Mutations in an antibody Fv directed at a Duganella lipocalin-like protein

The target was a lipocalin-like domain-containing protein from Duganella, possibly a single domain of it.

Target sequence (residues cited without a prefix): MRQLKLLLPWLLCATAGHASACAINEQDLLQSWSRSKGGDFEEFKLAREGGVRSFSSFLDHRLEMTGSWTFTKCLLHVANGSNAKLSVDYKVVSLDKGVLTLQDRDSGETSVYKRLR

Starting Fv (heavy chain H: and light chain L:, each numbered sequentially): VH: EVQLVESGGGLVQPGGSLRLSCAASGYTFVYYAIHWVRQAPGKGLEWVGYNLAFRGTTNYNEKFKGRFTISSDKSKNTAYLQMNSLRAEDTAVYYCSRWDRDKGLAYWGQGTLVTVSS VL: DIQMTQSPSSLSASVGDRVTITCRASQAIIDFLAWYQQKPGKAPKLLIYSASSLQTGVPSRFSGSGSGTDFTLTISSLQPEDFATYYCQEYLSTPLTFGQGTKVEIK

Co-folded model of the target and the binder:
Amino acid sequence: MRQLKLLLPWLLCATAGHASACAINEQDLLQSWSRSKGGDFEEFKLAREGGVRSFSSFLDHRLEMTGSWTFTKCLLHVANGSNAKLSVDYKVVSLDKGVLTLQDRDSGETSVYKRLR
Amino acid sequence: EVQLVESGGGLVQPGGSLRLSCAASGYTFVYYAIHWVRQAPGKGLEWVGYNLAFRGTTNYNEKFKGRFTISSDKSKNTAYLQMNSLRAEDTAVYYCSRWDRDKGLAYWGQGTLVTVSS
Amino acid sequence: DIQMTQSPSSLSASVGDRVTITCRASQAIIDFLAWYQQKPGKAPKLLIYSASSLQTGVPSRFSGSGSGTDFTLTISSLQPEDFATYYCQEYLSTPLTFGQGTKVEIK
Repeated sequence: MRQLKLLLPWLLCATAGHASACAINEQDLLQSWSRSKGGDFEEFKLAREGGVRSFSSFLDHRLEMTGSWTFTKCLLHVANGSNAKLSVDYKVVSLDKGVLTLQDRDSGETSVYKRLR
Repeated sequence: EVQLVESGGGLVQPGGSLRLSCAASGYTFVYYAIHWVRQAPGKGLEWVGYNLAFRGTTNYNEKFKGRFTISSDKSKNTAYLQMNSLRAEDTAVYYCSRWDRDKGLAYWGQGTLVTVSS
Repeated sequence: DIQMTQSPSSLSASVGDRVTITCRASQAIIDFLAWYQQKPGKAPKLLIYSASSLQTGVPSRFSGSGSGTDFTLTISSLQPEDFATYYCQEYLSTPLTFGQGTKVEIK
């Protein structure tokens, strides 16, 4: 549900004014992340091998989606592998002591994940 | 140019219901959430909730769950706030505001007044 | 939930005065902080976003500063048209929360 988003033609320019420096290292995102909420167990994994950035997500241990991702200036873009027009843009709000906080850029809703491994 | 116009406010008795509308124009409606914010007379601003039409998602301030429903109609570029079991404390001007990726609640309608009184 | 506390709740000032309004978040919100001006009978008007970025069309006498939990709106030289109520608002996470407001009265 939350992973349906059309990519084009929205160009967000973050160059007008002070952008906060992104203190988050992409390397620290390369993990499995999980949360339990509303009775569901949600998990996703960000991987990078040979320059390829792959995404997979799970709901109650069943594969939900695969795709790709990019990370630039605290903006995490996740693209659906089956339909590249379906994507979600997140702002990586914080990553501290194994807790990852993401804000959906289209709604303002925030999700909190814990490192799984 | 982004424009938001609320309508549907008025006088209603306690226990009654009212549906507010937020007609949007000047942008692609489904891609940006419409948030609802209210302001009781002489008081501050209070967030009610949002709808994002593209994904069909909603969320609410816990204070209003069970009484208020937020929805949208993609074909009319319109968001709705259905208010049930109204109380005197729900008397307020109700605003809709469009979410902006960088600025938060950047675009606001003029508001519509709901008065809950015997 | 994040609580936003504004200070002062009201103030009176003369034209030309420097006015400072402060806003404190109950937890860190980085720079996800907006300031609004609201005149009686009107919708809120965005002045500042991202803590310090001036919205288009807003006079340069308005400025914002701060990050984390402590934020300030400054009006460098108060004008008669600045009589209004000012709100800070965090937009890091839902529920979105507003300060209780600061009413600025001009003598």

All structures and outcomes here were predicted, and no affinity was measured.

(1) The first design combined H:Ala33→Pro with H:Phe54→Tyr. H:Ala33, in CDR-H1, made a backbone hydrogen bond with Asp106 and packed against Ser107, while H:Phe54, in CDR-H2, grazed Leu6 and Leu86. With these mutations, predicted binding was greatly diminished, and the starting Fv remained the running best. No reliable complex emerged. Proline lacks an amide hydrogen and restricts the backbone, which may have disrupted the pairing with Asp106.

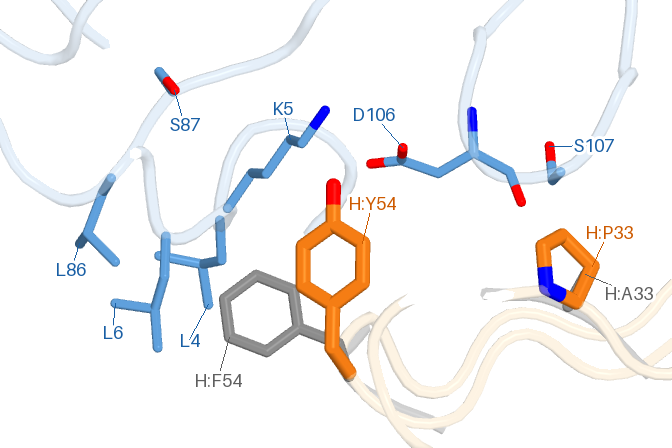
H:Ala33→Pro and H:Phe54→Tyr on the earlier pose near Leu86, Asp106 and Ser107, with old side chains gray, new ones orange and target residues blue. The close-ups each come from a single predicted structure, whose polar contacts are dashed; the text goes by what most predictions agree on, which may be fewer bonds.

(2) Next came H:Tyr50→Val and H:Asp102→His. The CDR-H2 tyrosine lay against Ser107 and Glu109, hydrogen-bonding to the latter, and the CDR-H3 aspartate formed a salt bridge with Arg105. The variant was predicted to bind far more loosely than the running best and was discarded. Its placement was uncertain, but valine cannot supply the hydroxyl, nor histidine the negative charge, so either loss could have mattered.

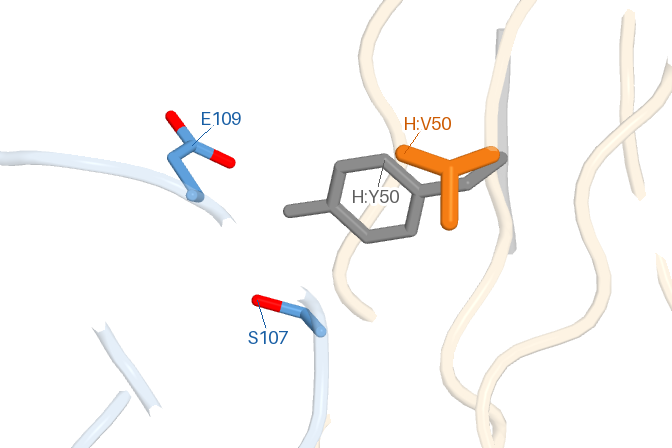
H:Tyr50→Val on the earlier pose, with Ser107 and Glu109.

(3) H:Ala33→Asn and H:Phe54→Asp revisited the alanine beside Asp106 and Ser107 and the phenylalanine near Leu6 and Leu86. In terms of modelled binding, this design was much inferior and was dropped. It could not be positioned with confidence. Asparagine may have crowded the close backbone approach, and aspartate would be a poor neighbor for leucines.

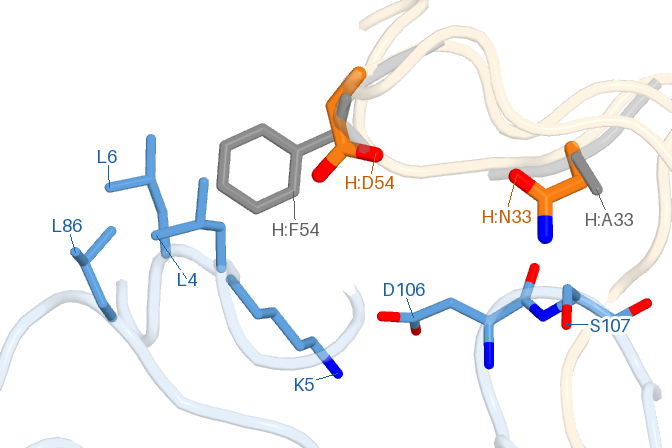
H:Ala33→Asn and H:Phe54→Asp on the earlier pose, with Leu6, Leu86, Asp106 and Ser107.

(4) H:Arg55→Tyr replaced the CDR-H2 arginine that formed salt bridges with Asp104 and Asp106, and L:Ser52→Arg replaced a CDR-L2 serine hydrogen-bonded to His18. Together they gave a severely compromised predicted affinity, and neither was kept. No dependable pose was found, plausibly because neutral tyrosine left the aspartates without this counter-charge, although the light-chain mutation may have contributed.

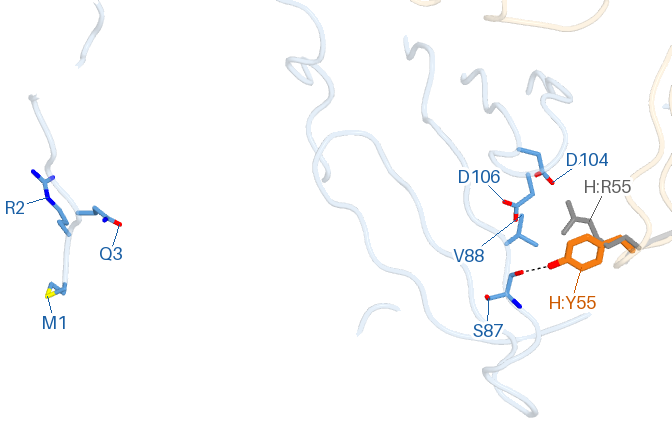
H:Arg55→Tyr, with Val88, Asp104 and Asp106.

(5) H:Ala33→Arg and H:Arg55→Leu altered the alanine paired with Asp106 and the arginine bridging Asp104 and Asp106. In their presence, computed binding fell sharply, leaving the running best unchanged. The binding mode was unresolved. An arginine at H:33 apparently could not make up for the one lost at H:55, perhaps for lack of room.

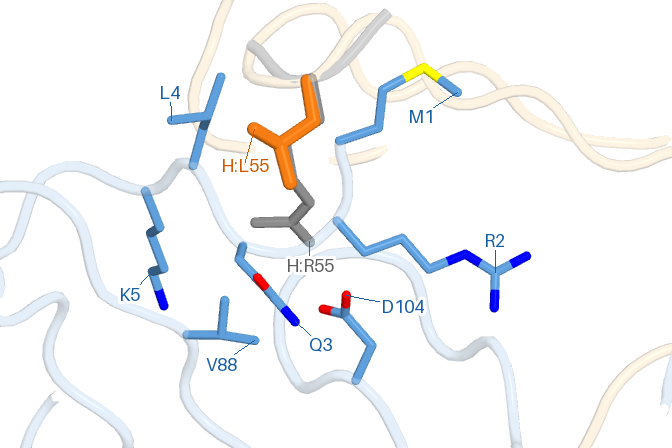
H:Arg55→Leu on the earlier pose, with Val88 and Asp104.

(6) H:Tyr32→His and L:Ile30→Leu changed marginal residues: the CDR-H1 tyrosine brushed Asp106, and the CDR-L1 isoleucine brushed Ser20 and Val93. The design was predicted to bind more tightly and became the running best. H:His32 still only skimmed Asp106, and L:Leu30 only Val93, so the contacts did not explain the gain.

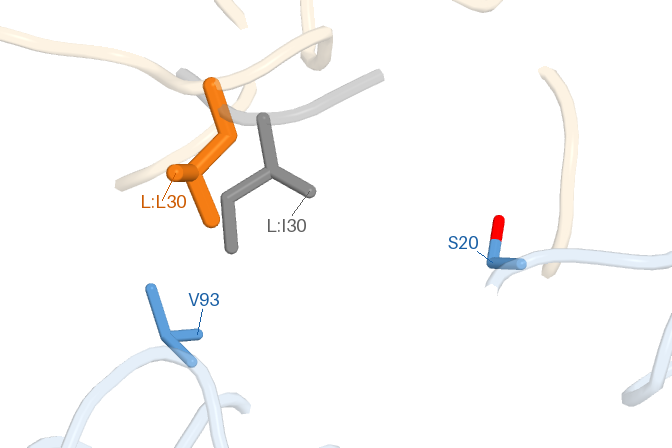
L:Ile30→Leu, with Ser20 and Val93.

(7) L:Phe32→Tyr was paired with L:Leu96→Lys. The CDR-L1 phenylalanine rested on Lys91 and Gln103, whereas the CDR-L3 leucine had no persistent contact. For predicted binding, the pair was superior to the running best, and both mutations were carried forward. The pose shifted: L:Tyr32 lay against Val93 and Gln103, L:Lys96 hydrogen-bonded to the Gly108 backbone, and H:Leu52 gained packing on Ser107. The L:Leu92 backbone bond to Gln103 and L:Ser93 packing on Thr110 were lost. A long donor reaching a backbone carbonyl may have helped, but neither mutation was tested alone.

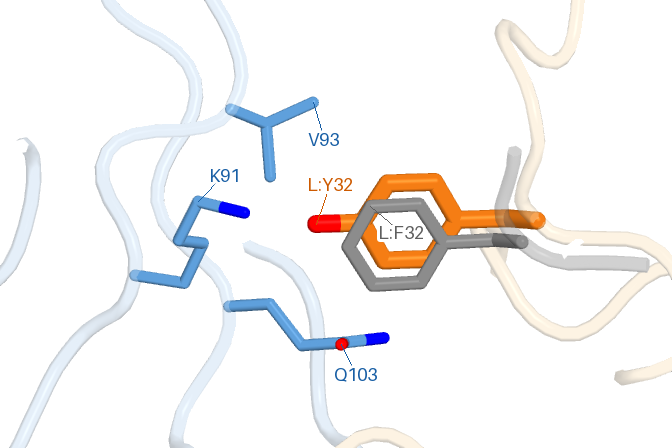
L:Phe32→Tyr, with Lys91, Val93 and Gln103.

(8) H:Arg55→Tyr returned, alongside H:Arg101→Leu. H:Arg55 now touched Lys85 and Val88, hydrogen-bonded to the Ser87 backbone and paired with Asp104. H:Arg101, in CDR-H3, formed salt bridges with Asp89 and Asp106 despite lying against Arg105. The mutations gave a heavily compromised computed affinity and were rejected. No credible complex formed, probably because this aspartate-rich patch had lost its positive partners.

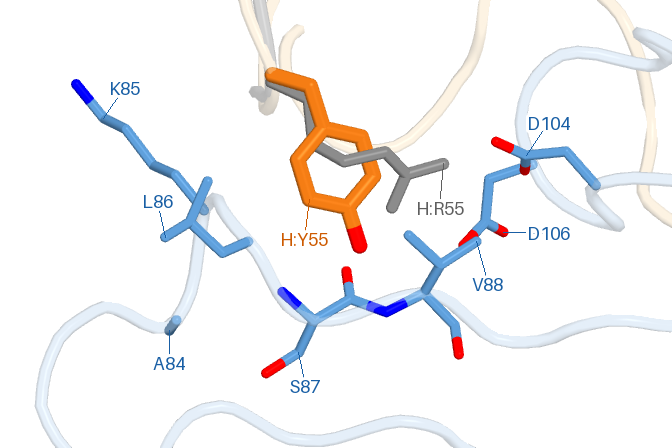
H:Arg55→Tyr on the earlier pose, with Lys85, Ser87, Val88 and Asp104.

(9) H:Ala33→Lys and H:Asn59→Arg changed the alanine against Asp106 and Ser107 and a CDR-H2 asparagine hydrogen-bonded to Glu109. With both present, binding appeared much weaker in the prediction, and the running best stood. The Fv had no well-defined placement. Although both new charges complemented nearby acids, the long side chains may not have fitted.

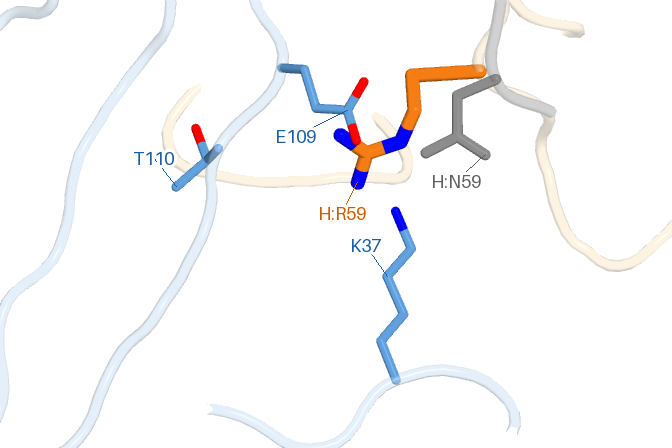
H:Asn59→Arg on the earlier pose, with Lys37, Glu109 and Thr110.

(10) H:Ala33→Lys was then combined with H:Tyr31→Asn, at a CDR-H1 residue only glancing Asp106. This variant was expected to bind far more loosely and was set aside. Again no trustworthy pose resulted. Since H:Tyr31 made so little contact, suspicion fell on bulk at H:33, in line with the proline, asparagine and arginine designs.

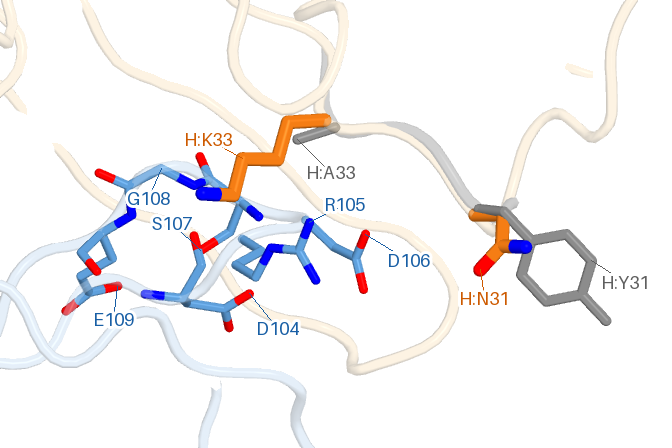
H:Tyr31→Asn and H:Ala33→Lys on the earlier pose, with Asp106 and Ser107.

(11) L:Leu92→Tyr and L:Thr94→Val both lay in CDR-L3. The leucine packed against Val93 and made a backbone hydrogen bond to Thr110, which the threonine touched lightly. In modelled binding, the design was far inferior and was not retained. Yet L:Tyr92 kept the leucine's interactions and reached Thr101, L:Val94 grazed Glu109 and Thr110, and L:Lys96 gained packing on Gly108. These contacts offered no explanation for the decline.

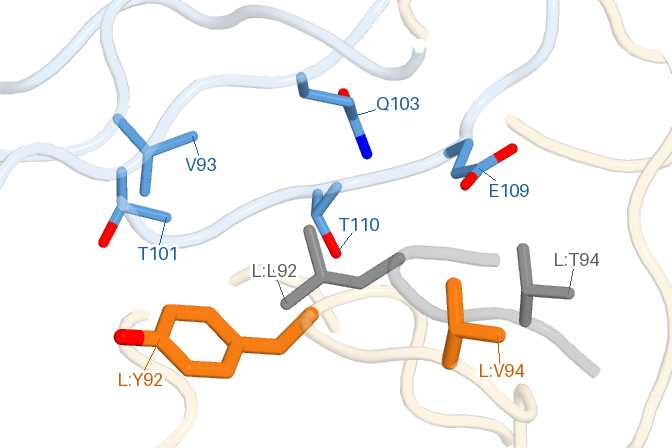
L:Leu92→Tyr and L:Thr94→Val, with Val93, Thr101, Glu109 and Thr110.

(12) H:Ala33→Gly removed the methyl group from the residue against Asp106 and Ser107, while L:Leu30→Ile restored the original residue at the edge of Val93. These mutations improved the predicted affinity, and the design became the running best. H:Gly33 kept the backbone bond with Asp106 but no longer packed on Ser107, and L:Ile30 remained marginal. Glycine may have eased a tight approach, consistent with every larger residue tried there, though the reversion could share the credit.

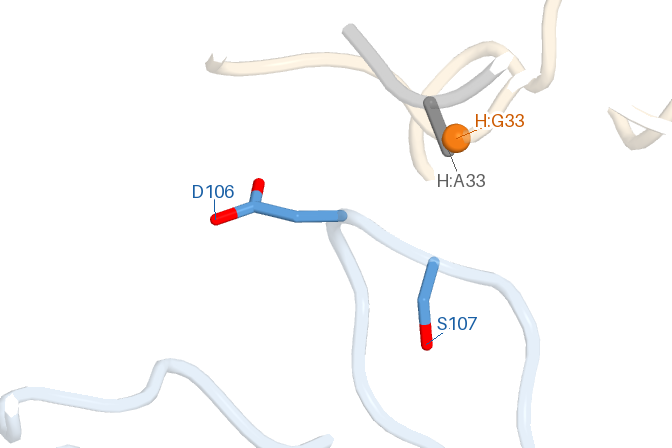
H:Ala33→Gly, with Asp106 and Ser107.

(13) H:Tyr50→Asn and H:Leu52→His altered the CDR-H2 tyrosine engaging Ser107 and Glu109 and the leucine covering Asp106 and Ser107. In their presence, predicted binding was diminished, and neither was adopted. H:Asn50 scarcely reached residues 107–109 of the target, H:His52 packed only on Ser107, and H:Arg55 lost its bonds to Ser87 and Asp106. New contacts, H:Phe54 with Leu86 and an H:Asp102 salt bridge with Lys91, apparently did not offset the looser fit around the loop.

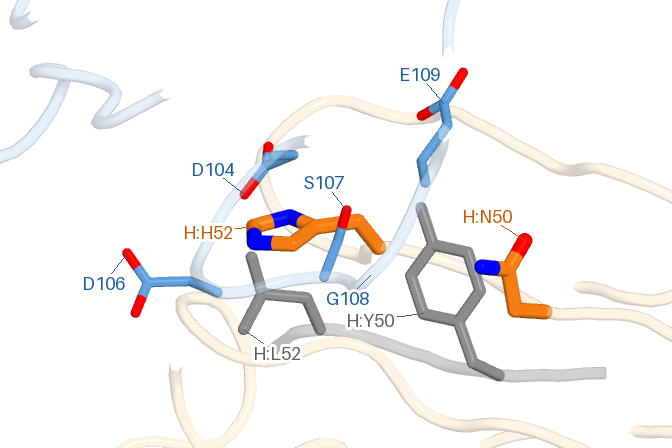
H:Tyr50→Asn and H:Leu52→His, with Asp106, Ser107 and Glu109.

(14) H:Arg55→Tyr was next joined by L:Asp31→Asn. The arginine engaged Ser87, Val88, Asp104 and Asp106, while the CDR-L1 aspartate had no lasting contact. The variant was computed to be a much looser binder and was abandoned. As with every H:Tyr55 design, no convincing pose emerged, and the mildness of the partner mutation pointed to the arginine's loss as the likely cause.

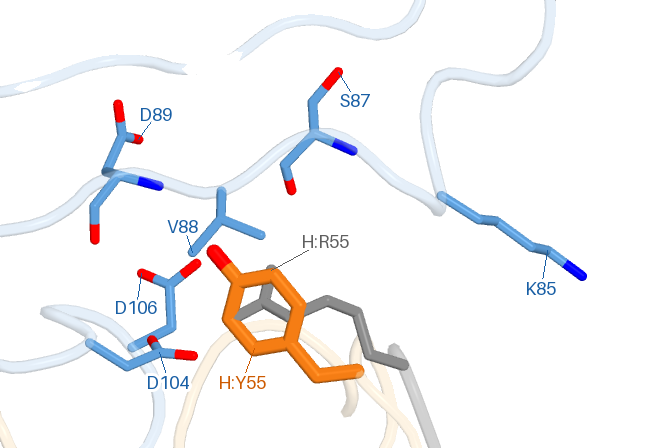
H:Arg55→Tyr on the earlier pose, with Ser87, Val88, Asp104 and Asp106.

(15) H:Leu52→Ala shortened the side chain covering Asp106 and Ser107, and L:Ile30→Asn replaced one grazing Val93. In predicted binding, the design was markedly inferior, so the running best was kept. H:Ala52 barely reached Ser107, and L:Asn30 stayed peripheral. H:Phe54 left Lys85, and H:Arg55 lost its bonds to Ser87 and Asp106, as it had in the histidine design. The leucine may therefore have helped hold the arginine in place.

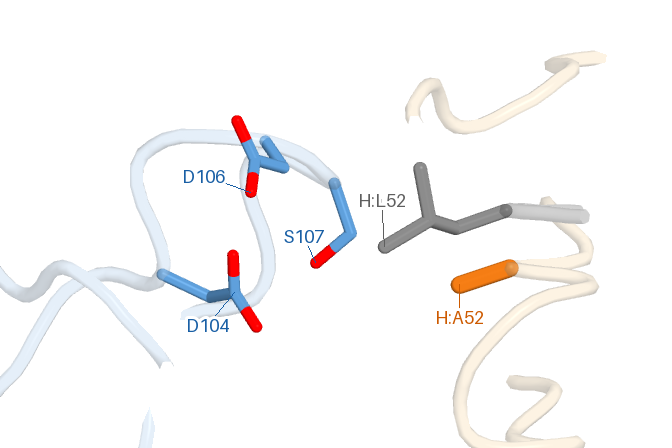
H:Leu52→Ala, with Asp104, Asp106 and Ser107.

(16) H:Asn59→Thr was combined with L:Tyr32→Asp. The asparagine hydrogen-bonded to Glu109, and the tyrosine now hydrogen-bonded to Lys91 while resting on Val93 and Gln103. The pair gave a badly compromised predicted affinity and was discarded. In a shifted pose, L:Asp32 formed salt bridges with Lys91 and Arg105, and L:Ile30 met Cys74 and Lys91. H:Thr59 made no stable contact, with H:Thr57 bonding to Glu109 instead. H:Gly33 and H:Leu52 lost their interactions with Asp106, and H:Phe54 left Lys85. The new charge pairs may have come at the cost of the central grip.

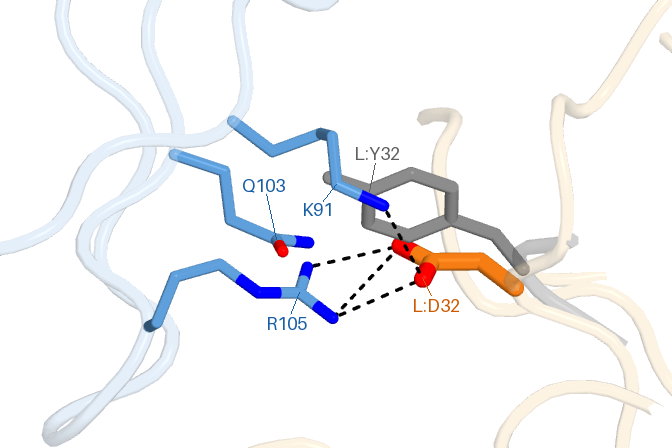
L:Tyr32→Asp with the old binder laid onto the new pose, near Lys91, Gln103 and Arg105.

(17) H:Arg55→Lys changed the arginine contacting Ser87, Val88, Asp104 and Asp106, and L:Thr94→Glu changed the threonine skimming Thr110. With these mutations, modelled binding was diminished, and they were not kept. H:Lys55 held Val88 and Asp104 but not Ser87 or Asp106. L:Glu94 packed against Glu109 and Thr110, and both it and L:Lys96 hydrogen-bonded to Thr110. H:Asn59 lost its bond to Glu109, and H:Phe54 left Lys85. Lysine probably could not match the span of a guanidinium group, and the added acid may have disturbed Glu109.

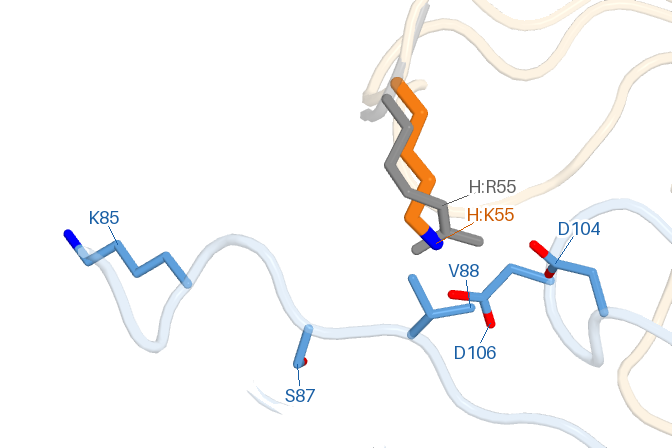
H:Arg55→Lys, with Ser87, Val88, Asp104 and Asp106.

Design 12 was the best overall, with a confidently modelled interface and far better predicted binding than the starting Fv. It carried H:Tyr32→His, H:Ala33→Gly, L:Phe32→Tyr and L:Leu96→Lys.

Final sequence: VH: EVQLVESGGGLVQPGGSLRLSCAASGYTFVYHGIHWVRQAPGKGLEWVGYNLAFRGTTNYNEKFKGRFTISSDKSKNTAYLQMNSLRAEDTAVYYCSRWDRDKGLAYWGQGTLVTVSS VL: DIQMTQSPSSLSASVGDRVTITCRASQAIIDYLAWYQQKPGKAPKLLIYSASSLQTGVPSRFSGSGSGTDFTLTISSLQPEDFATYYCQEYLSTPKTFGQGTKVEIK

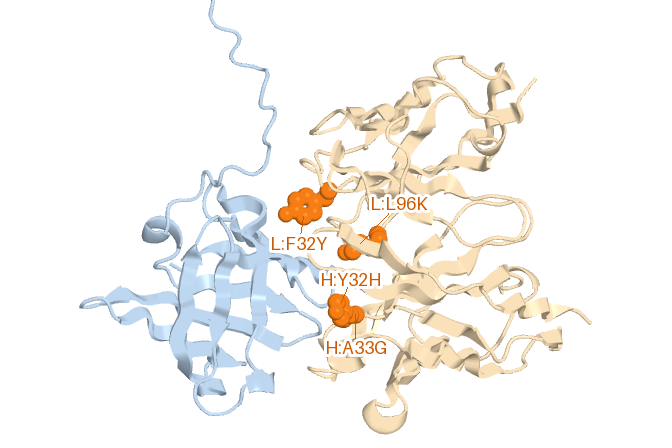
The final complex, with the target pale blue, the binder pale orange and side chains differing from the start as orange spheres.

The predictions favored a close grip on the target's Arg105–Ser107 loop and its flanking strands, although paired mutations left individual contributions uncertain. The preferred arrangement had glycine at H:33 against Asp106, with H:His35, H:Trp99 and L:Lys96 bonding to the backbone of Ser107, Arg105 and Gly108, respectively. Arginines at H:55 and H:101 met Asp104, Asp106 and Asp89, and H:Asp102 met Arg105. Leucine at H:52 covered the loop, H:Tyr50 and H:Asn59 donated hydrogen bonds to Glu109, and L:Tyr32 and L:Leu92 packed on Val93. The predictions disfavored designs with anything larger than alanine at H:33, any tested substitute for H:Arg55, smaller residues at H:50 or H:52, or tyrosine at L:92 with valine at L:94. New salt bridges did not rescue designs that loosened the hold on Asp106.